The target was large ribosomal subunit protein bL17 from Prochlorococcus marinus.

Target sequence: MRHQLRIPLLSKPADQRKALLRGLTTQLIREGRVTTTKARAKALRNEAERMISLAKDGSLASRRRAIGYIYDKKLVHSLFEKAKERYGDREGGYTRIVRTVSRKGDNAQMAIIELV

Starting nanobody (VHH), numbered sequentially along the chain: QVQLVETGGGLVQPGGSLRLSCTASGFDFDYYSMNWVRQAPGKGLEWLSGISVKGVGTYYADSVKGRFTISRDNAKNTLYLQMNSLQPDDTAVYFCAKDSLIGFPLFGQLGDLDYWGQGTQVTVSS

Predicted complex (target, then binder):
Amino acid sequence: MRHQLRIPLLSKPADQRKALLRGLTTQLIREGRVTTTKARAKALRNEAERMISLAKDGSLASRRRAIGYIYDKKLVHSLFEKAKERYGDREGGYTRIVRTVSRKGDNAQMAIIELV
Amino acid sequence: QVQLVETGGGLVQPGGSLRLSCTASGFDFDYYSMNWVRQAPGKGLEWLSGISVKGVGTYYADSVKGRFTISRDNAKNTLYLQMNSLQPDDTAVYFCAKDSLIGFPLFGQLGDLDYWGQGTQVTVSS
Repeated sequence: MRHQLRIPLLSKPADQRKALLRGLTTQLIREGRVTTTKARAKALRNEAERMISLAKDGSLASRRRAIGYIYDKKLVHSLFEKAKERYGDREGGYTRIVRTVSRKGDNAQMAIIELV
Repeated sequence: QVQLVETGGGLVQPGGSLRLSCTASGFDFDYYSMNWVRQAPGKGLEWLSGISVKGVGTYYADSVKGRFTISRDNAKNTLYLQMNSLQPDDTAVYFCAKDSLIGFPLFGQLGDLDYWGQGTQVTVSS
């Protein structure tokens, strides 16, 4: 179903989804854990693992890409300082998704995504 | 200027409970993961537990998992450790410690902790 918005807001649905995903990724890196819908958790896994891979690479170009995505520069610094120590022995698999109870209001399938 | 002050230690019987508090000042408490570490008499430092900046993520060493609960109240700049089912080998000085960098919590890495409290003594004996 296409969004036929009657609201005079300037943002398109794709822009709103990108902003939400950036915020959730930032939250996951900051907190190590996020509860969200199952669909968002899968999308969030892809972005979080991309950020961790950039931090393991550690180049200036990788850092610049991470700063361009994560809103918090100090958090990017923390990620780049710690990622090799935490994930140096891994190639992928930096997150874990576990289903949880459905949200009562809209019965959405919910999940917890965690950094490993 | 960074200060961490632990309170709530004392003497307790085996099977008893204690709640430790750590009051923080001199830094933006809600930007940093916080940790509890202990040192038993004649032993090295043992990392026990860590908590993410908003308290969403909590982490425990196997030795205390299921018995200890970490929490924080960012409005009061206070970290807590609820210790249940205490045993004599839980006797130690308990320290509150701050991560050196904001966010992105790490498990069990004592070298990443830059400021420590003076500690509070917990003694578990009959």

All structures and binding outcomes described here were computational predictions, and none was measured experimentally.

The first mutant combined V56→H in CDR2 with F107→Q in CDR3. In the starting design, which served as the initial template, V56 lay against target E31 and R33, and F107 against target R86. The mutant ranked about the same. H56 made backbone hydrogen bonds to target E31 and R33, while Q107 stayed against target R86 and hydrogen-bonded to the backbone of target L115. Binder L106 lost its contacts, which may have offset these gains. Neither mutation was kept.

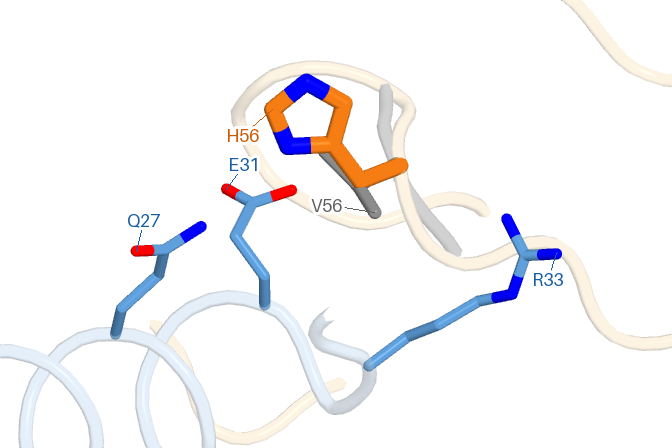
V56→H near target Q27, E31 and R33, with the old side chain gray, the new one orange and target residues blue. Dashes in these pictures mark polar contacts in a single prediction; the text counts only contacts that most of the models share.

V56→E placed an acid where valine had touched target E31 and R33. The prediction was essentially unchanged, and the template stayed. Like histidine, E56 bonded to both residues through its backbone, which suggested that the side chain mattered little here.

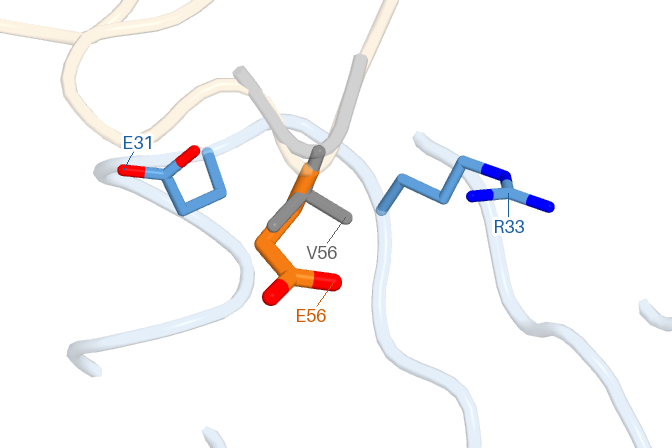
V56→E beside target E31 and R33.

K54→Q removed the charge from a CDR2 residue that rested on target E31 and bonded to it through the backbone. This mutant came out level with the template and was not retained. Q54 preserved both contacts. The lysine had formed no salt bridge, so its charge was probably contributing little.

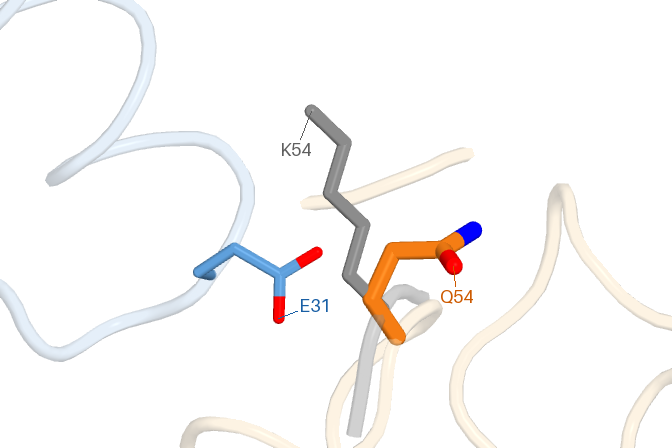
K54→Q beside target E31.

K54→S shortened the same side chain lying against target E31. The ranking hardly moved, and the template was retained. S54 kept the backbone bond and added a side-chain hydrogen bond to target E31, but binder V56 lost its own bond to that residue, possibly an even trade.

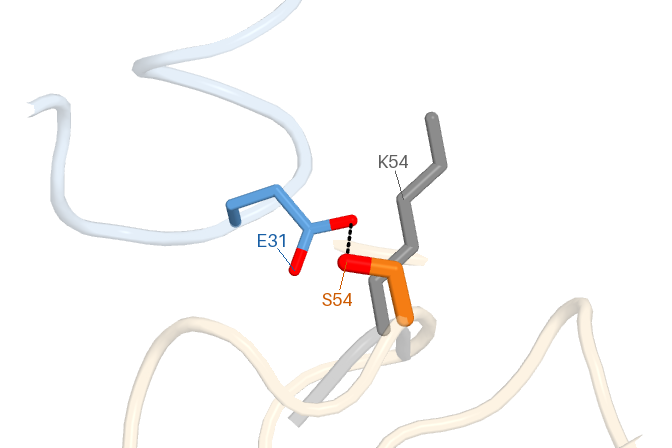
K54→S beside target E31.

Next, V53→G was paired with K54→Q. Binder V53 had leaned on target R30, and K54 on target E31. The pair ranked better and became the template. G53 only grazed target E31, Q54 kept the lysine's contacts, and binder F104 gained contact with target A83. Since K54→Q alone had been neutral, the glycine was the likely cause, alone or together with Q54. Its small size and flexibility may have let the loops settle more favorably.

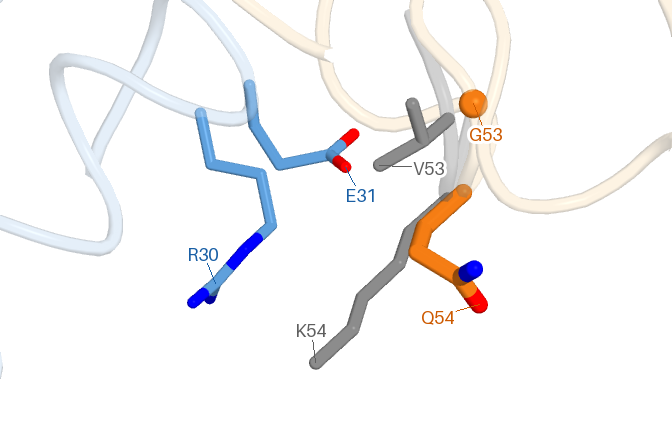
V53→G and K54→Q near target R30 and E31.

G111→K added a long, basic side chain at a CDR3 position with no stable target contact. The mutant came out ahead in the prediction and was carried forward. K111 formed a salt bridge with target E85, and neighboring binder D112 gained one with target K82. The two adjacent binder charges thus met opposite charges on the target helix, a plausible source of the gain.

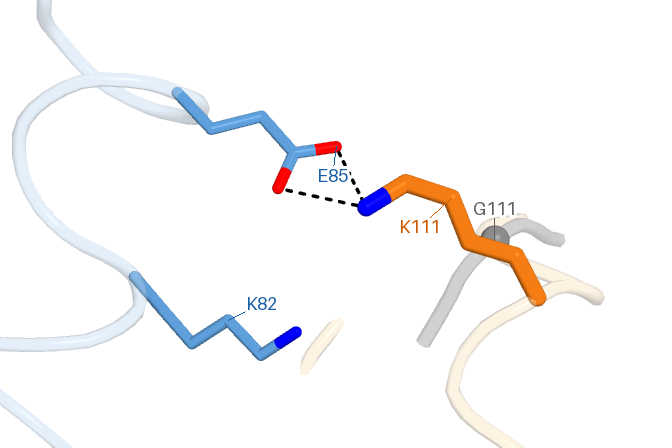
G111→K near target K82 and E85.

V56→K, I102→V and L106→S were introduced together. In the template, V56 touched target E31 and R33, while in CDR3 I102 touched target K74 and L75, and L106 target K82. The combination was expected to hurt and was dropped. K56 made a backbone bond to target E31 and S106 hydrogen-bonded to target K82, but V102 kept only its backbone bond to target S78. Binder F104 lost contact with target L79 and A83 and its backbone bond to target I29. A less snug CDR3 may explain the decline, though no single mutation could be blamed.

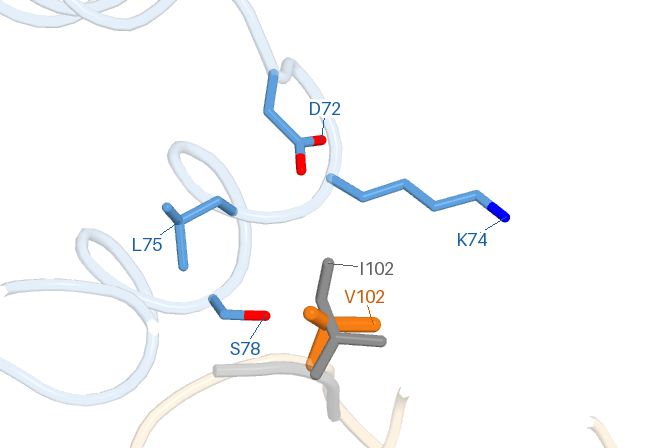
I102→V among target D72, K74, L75 and S78.

Another mutant carried Y31→E in CDR1, G57→A in CDR2 and L106→S. Binder Y31 had only brushed target D72 and K74, G57 had been marginally near target E31 and R33, and L106 had rested on target K82. This set ranked better, and all three mutations entered the template. The new binder E31 formed a salt bridge with target K74, A57 settled against target R33, and S106 made little contact. The charge pair and the added methyl group were both plausible contributors, but their effects were not separated.

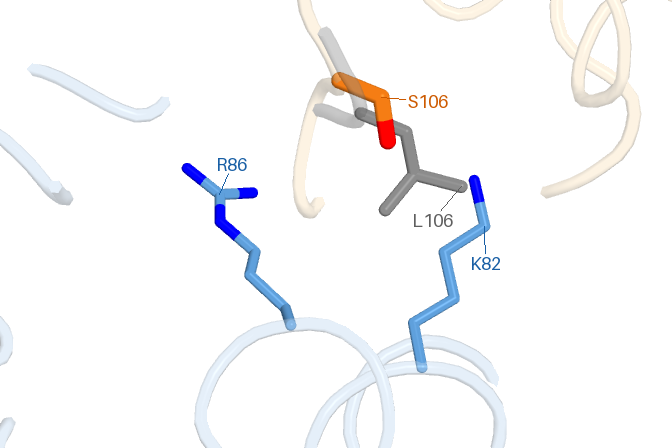
L106→S near target K82 and R86.

T58→I and Q109→R changed two peripheral residues: T58 scarcely reached target R33, and Q109 had no persistent partner. The mutant came out slightly ahead and was adopted. I58 remained peripheral, and R109 sat near the like-charged target R86, so their own contacts did not explain the gain. It may have been indirect, as new hydrogen bonds joined binder Y59 to target E114 and the binder F104 backbone to target R86.

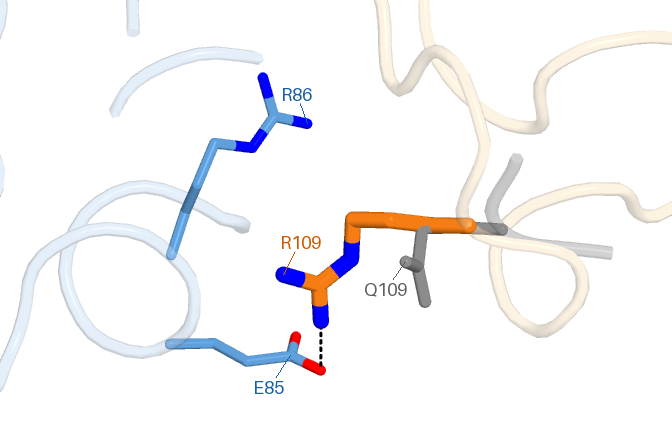
Q109→R near target E85 and R86.

V56→H, L101→S and R109→N followed. V56 had contacted target E31 and R33, L101 had lain across target S78 and K82, and R109 had been close to target R86. The mutant ranked worse and was discarded. H56 stayed on target E31, S101 added a hydrogen bond to target K82, and N109 found no partner. Binder E31 lost its salt bridge with target K74, and binder F104 lost its contact with target S78 and its bond to target R86. These losses may have outweighed the new polar contacts around target K82.

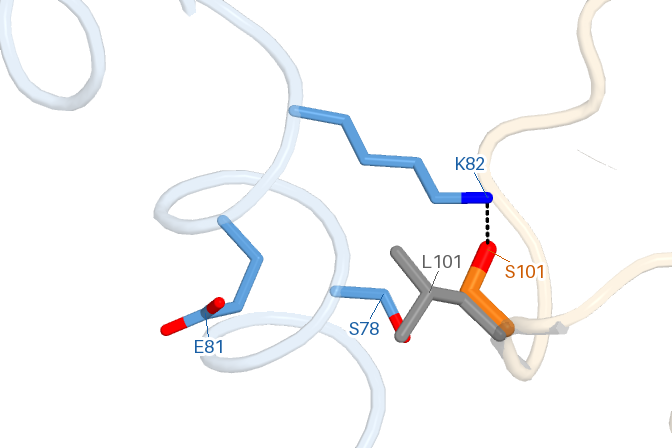
L101→S beside target S78, E81 and K82.

V56→K was then tested alone, replacing the valine that lay on target E31 and R33. It made no appreciable difference and was not kept. K56 maintained contact and a backbone bond with target E31 but formed no salt bridge, again suggesting a position indifferent to charge.

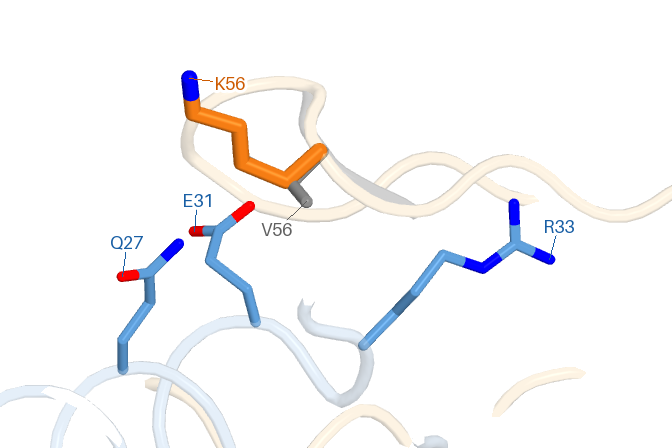
V56→K near target Q27, E31 and R33.

The next mutant combined A57→E, F104→V and R109→Y. A57 had been in light contact with target E31 and R33, and R109 near target R86. F104 had nestled among target S78, L79, K82, A83, R86, Y87 and L115, with backbone bonds to target I29, R30 and R86. The mutant fell far behind in the prediction, and the template stood. E57 gained a salt bridge with target R33 and Y109 a hydrogen bond to target E85, but V104 lay against only target L79 and K82. Valine probably could not fill the space left by the aromatic ring, although that mutation was not isolated and the salt bridge from binder E31 to target K74 also disappeared.

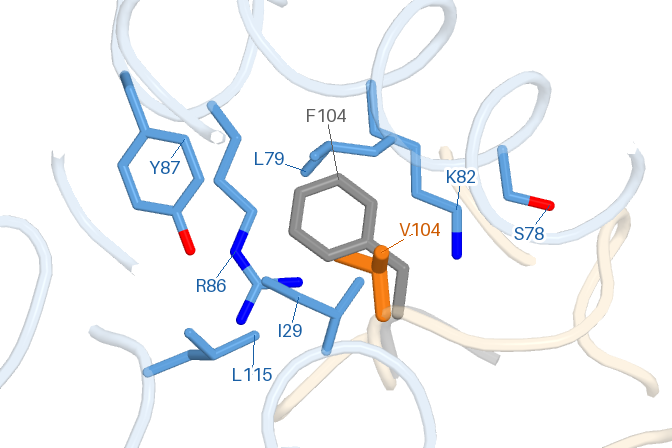
F104→V among target I29, S78, L79, K82, R86, Y87 and L115.

I102→V, now on its own, trimmed a residue that touched target K74 and made a backbone bond to target S78. It was expected to help slightly and joined the template. V102 kept both interactions, so the contacts offered no clear reason for the small gain.

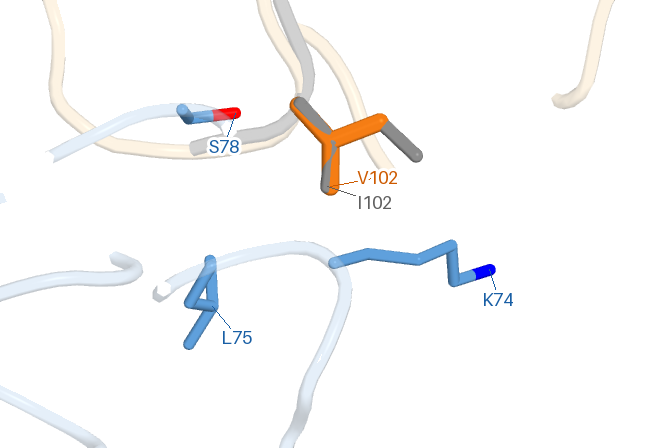
I102→V beside target K74, L75 and S78.

V102→L enlarged that side chain where it met target K74. Leucine ranked worse, so valine stayed. L102 kept the valine's contacts and also reached target L75, but binder E31 lost its salt bridge to target K74, and binder F104 lost its contact with target A83 and its bond to target R86. Extra bulk here may have displaced more useful interactions nearby.

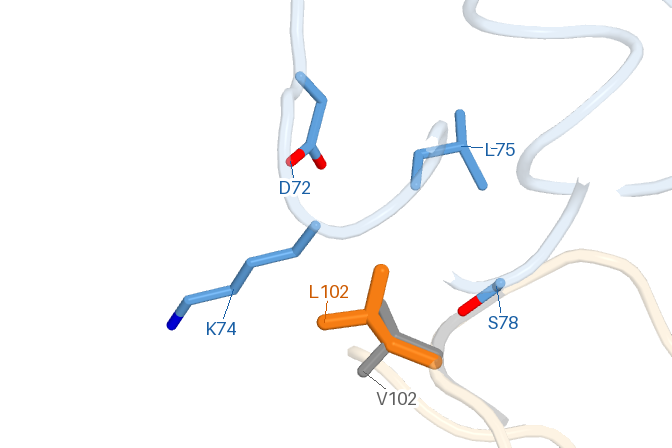
V102→L among target D72, K74, L75 and S78.

Q54→F put an aromatic ring in place of the glutamine resting on target E31. The result was on a par with the template, which was left unchanged. F54 additionally touched target R30 and retained the backbone bond to target E31. Every residue tried at this position made that bond, which may explain its tolerance.

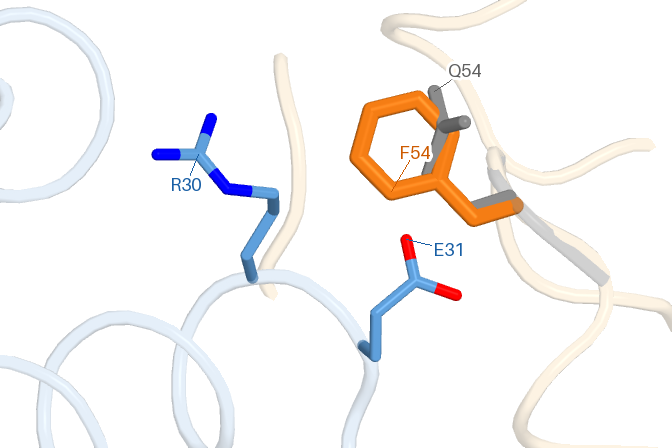
Q54→F beside target R30 and E31.

G53→V and A57→G restored two starting residues, alongside S106→Y. G53 had skimmed target E31, A57 had rested on target R33, and S106 had hardly reached target R86. The prediction put this mutant behind, and it was set aside. V53 regained target R30 and Y106 lay against target R86, while G57 largely let go of target R33. Binder F104 lost its contacts with target A83 and R86. This was consistent with the earlier benefit of glycine at 53, though any of the three mutations could have contributed.

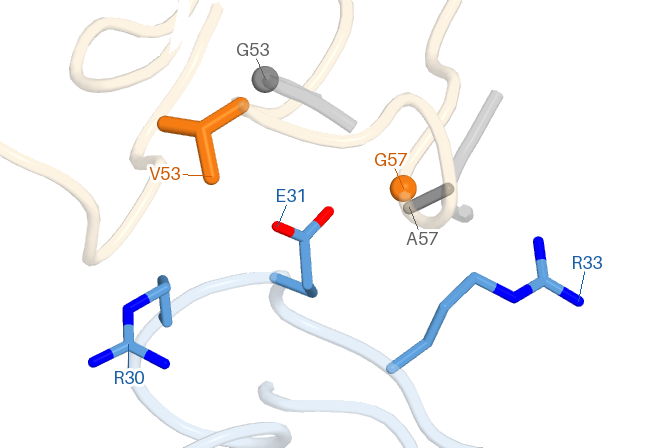
A57→G and G53→V near target R30, E31 and R33.

S106→N was combined with the charge reversal K111→E. S106 had been at the edge of target R86, and K111 had formed a salt bridge with target E85. The mutant ranked about the same and was not adopted. N106 touched target R86, and E111 had no lasting contact. Binder R109 took over the bridge to target E85 and binder D28 gained one to target K74, which probably compensated.

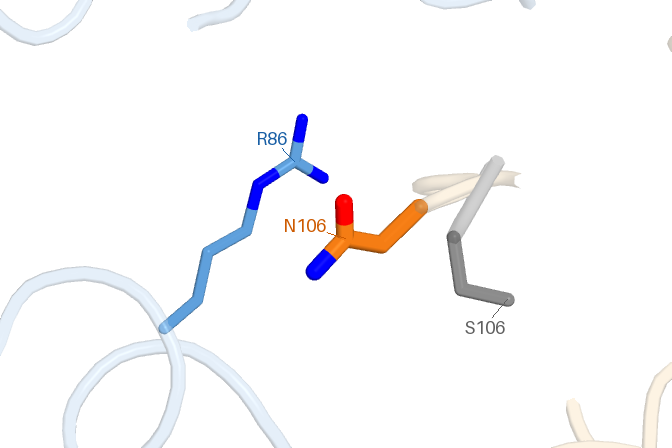
S106→N beside target R86.

L101→S and K111→I replaced the leucine lying on target S78, E81 and K82 and the lysine paired with target E85. Together they were expected neither to help nor to hurt, and the template was kept. I111 made no stable contact, but target K82 gained hydrogen bonds from binder S101 and S100 and a salt bridge from binder D99. This polar network may have made up for the lost charge pair.

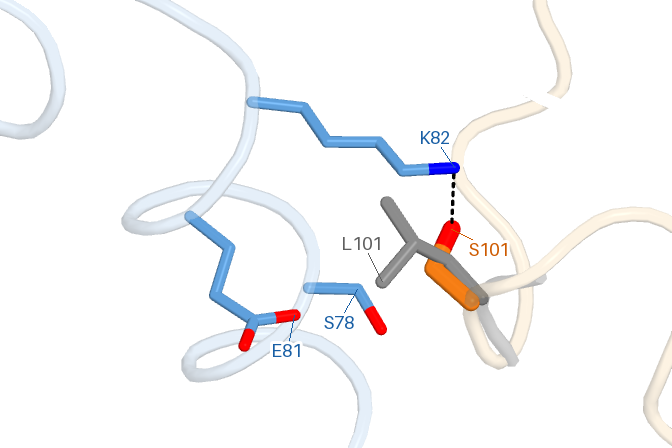
L101→S near target S78, E81 and K82.

The best design overall carried Y31→E, V53→G, K54→Q, G57→A, T58→I, I102→V, L106→S, Q109→R and G111→K. It ranked far better than the starting nanobody, and its interface was predicted with confidence.

Final sequence: QVQLVETGGGLVQPGGSLRLSCTASGFDFDEYSMNWVRQAPGKGLEWLSGISGQGVAIYYADSVKGRFTISRDNAKNTLYLQMNSLQPDDTAVYFCAKDSLVGFPSFGRLKDLDYWGQGTQVTVSS

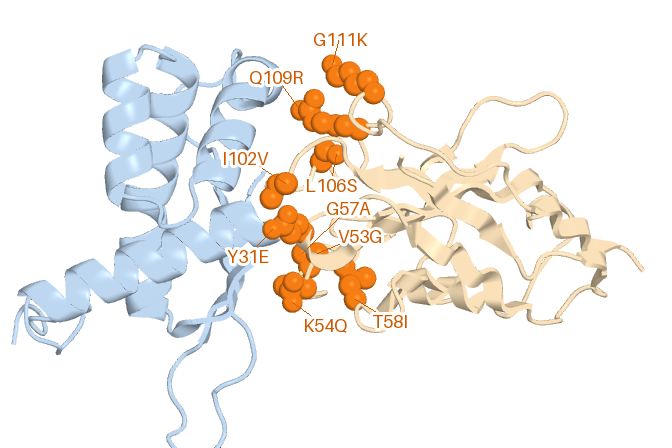
The final complex, with the target pale blue, the binder pale orange and side chains that differ from the start as orange spheres.

Taken together, the predictions favored a binder centered on a large aromatic residue at position 104. Phenylalanine there sat between the target's helical residues from S78 to Y87 and its strand residue L115, with a backbone bond to target I29. Every mutant that ranked worse lost some contacts at this position, although some neutral mutants did too. At binder position 102, compact valine was slightly preferred to isoleucine and plainly preferred to leucine.

Around this center, the predictions favored complementary charges: an acid at binder 31 for target K74, an acid at binder 112 for target K82 and R86, and a base at binder 111 for target E85. That lysine could be replaced in mutants where other salt bridges appeared. In CDR2, the favored design held target E31 through binder S52 and the backbones of residues 54 and 56, both of which tolerated varied side chains. Small residues at binder 53, 57 and 106 were also favored, though tested only in combinations.

The changes to avoid were shrinking F104, placing leucine at 102, and adding bulk at 53 and 106 while removing it at 57; of these, only the leucine was tested alone. New polar contacts at the edges were not enough in the prediction when the aromatic center was lost.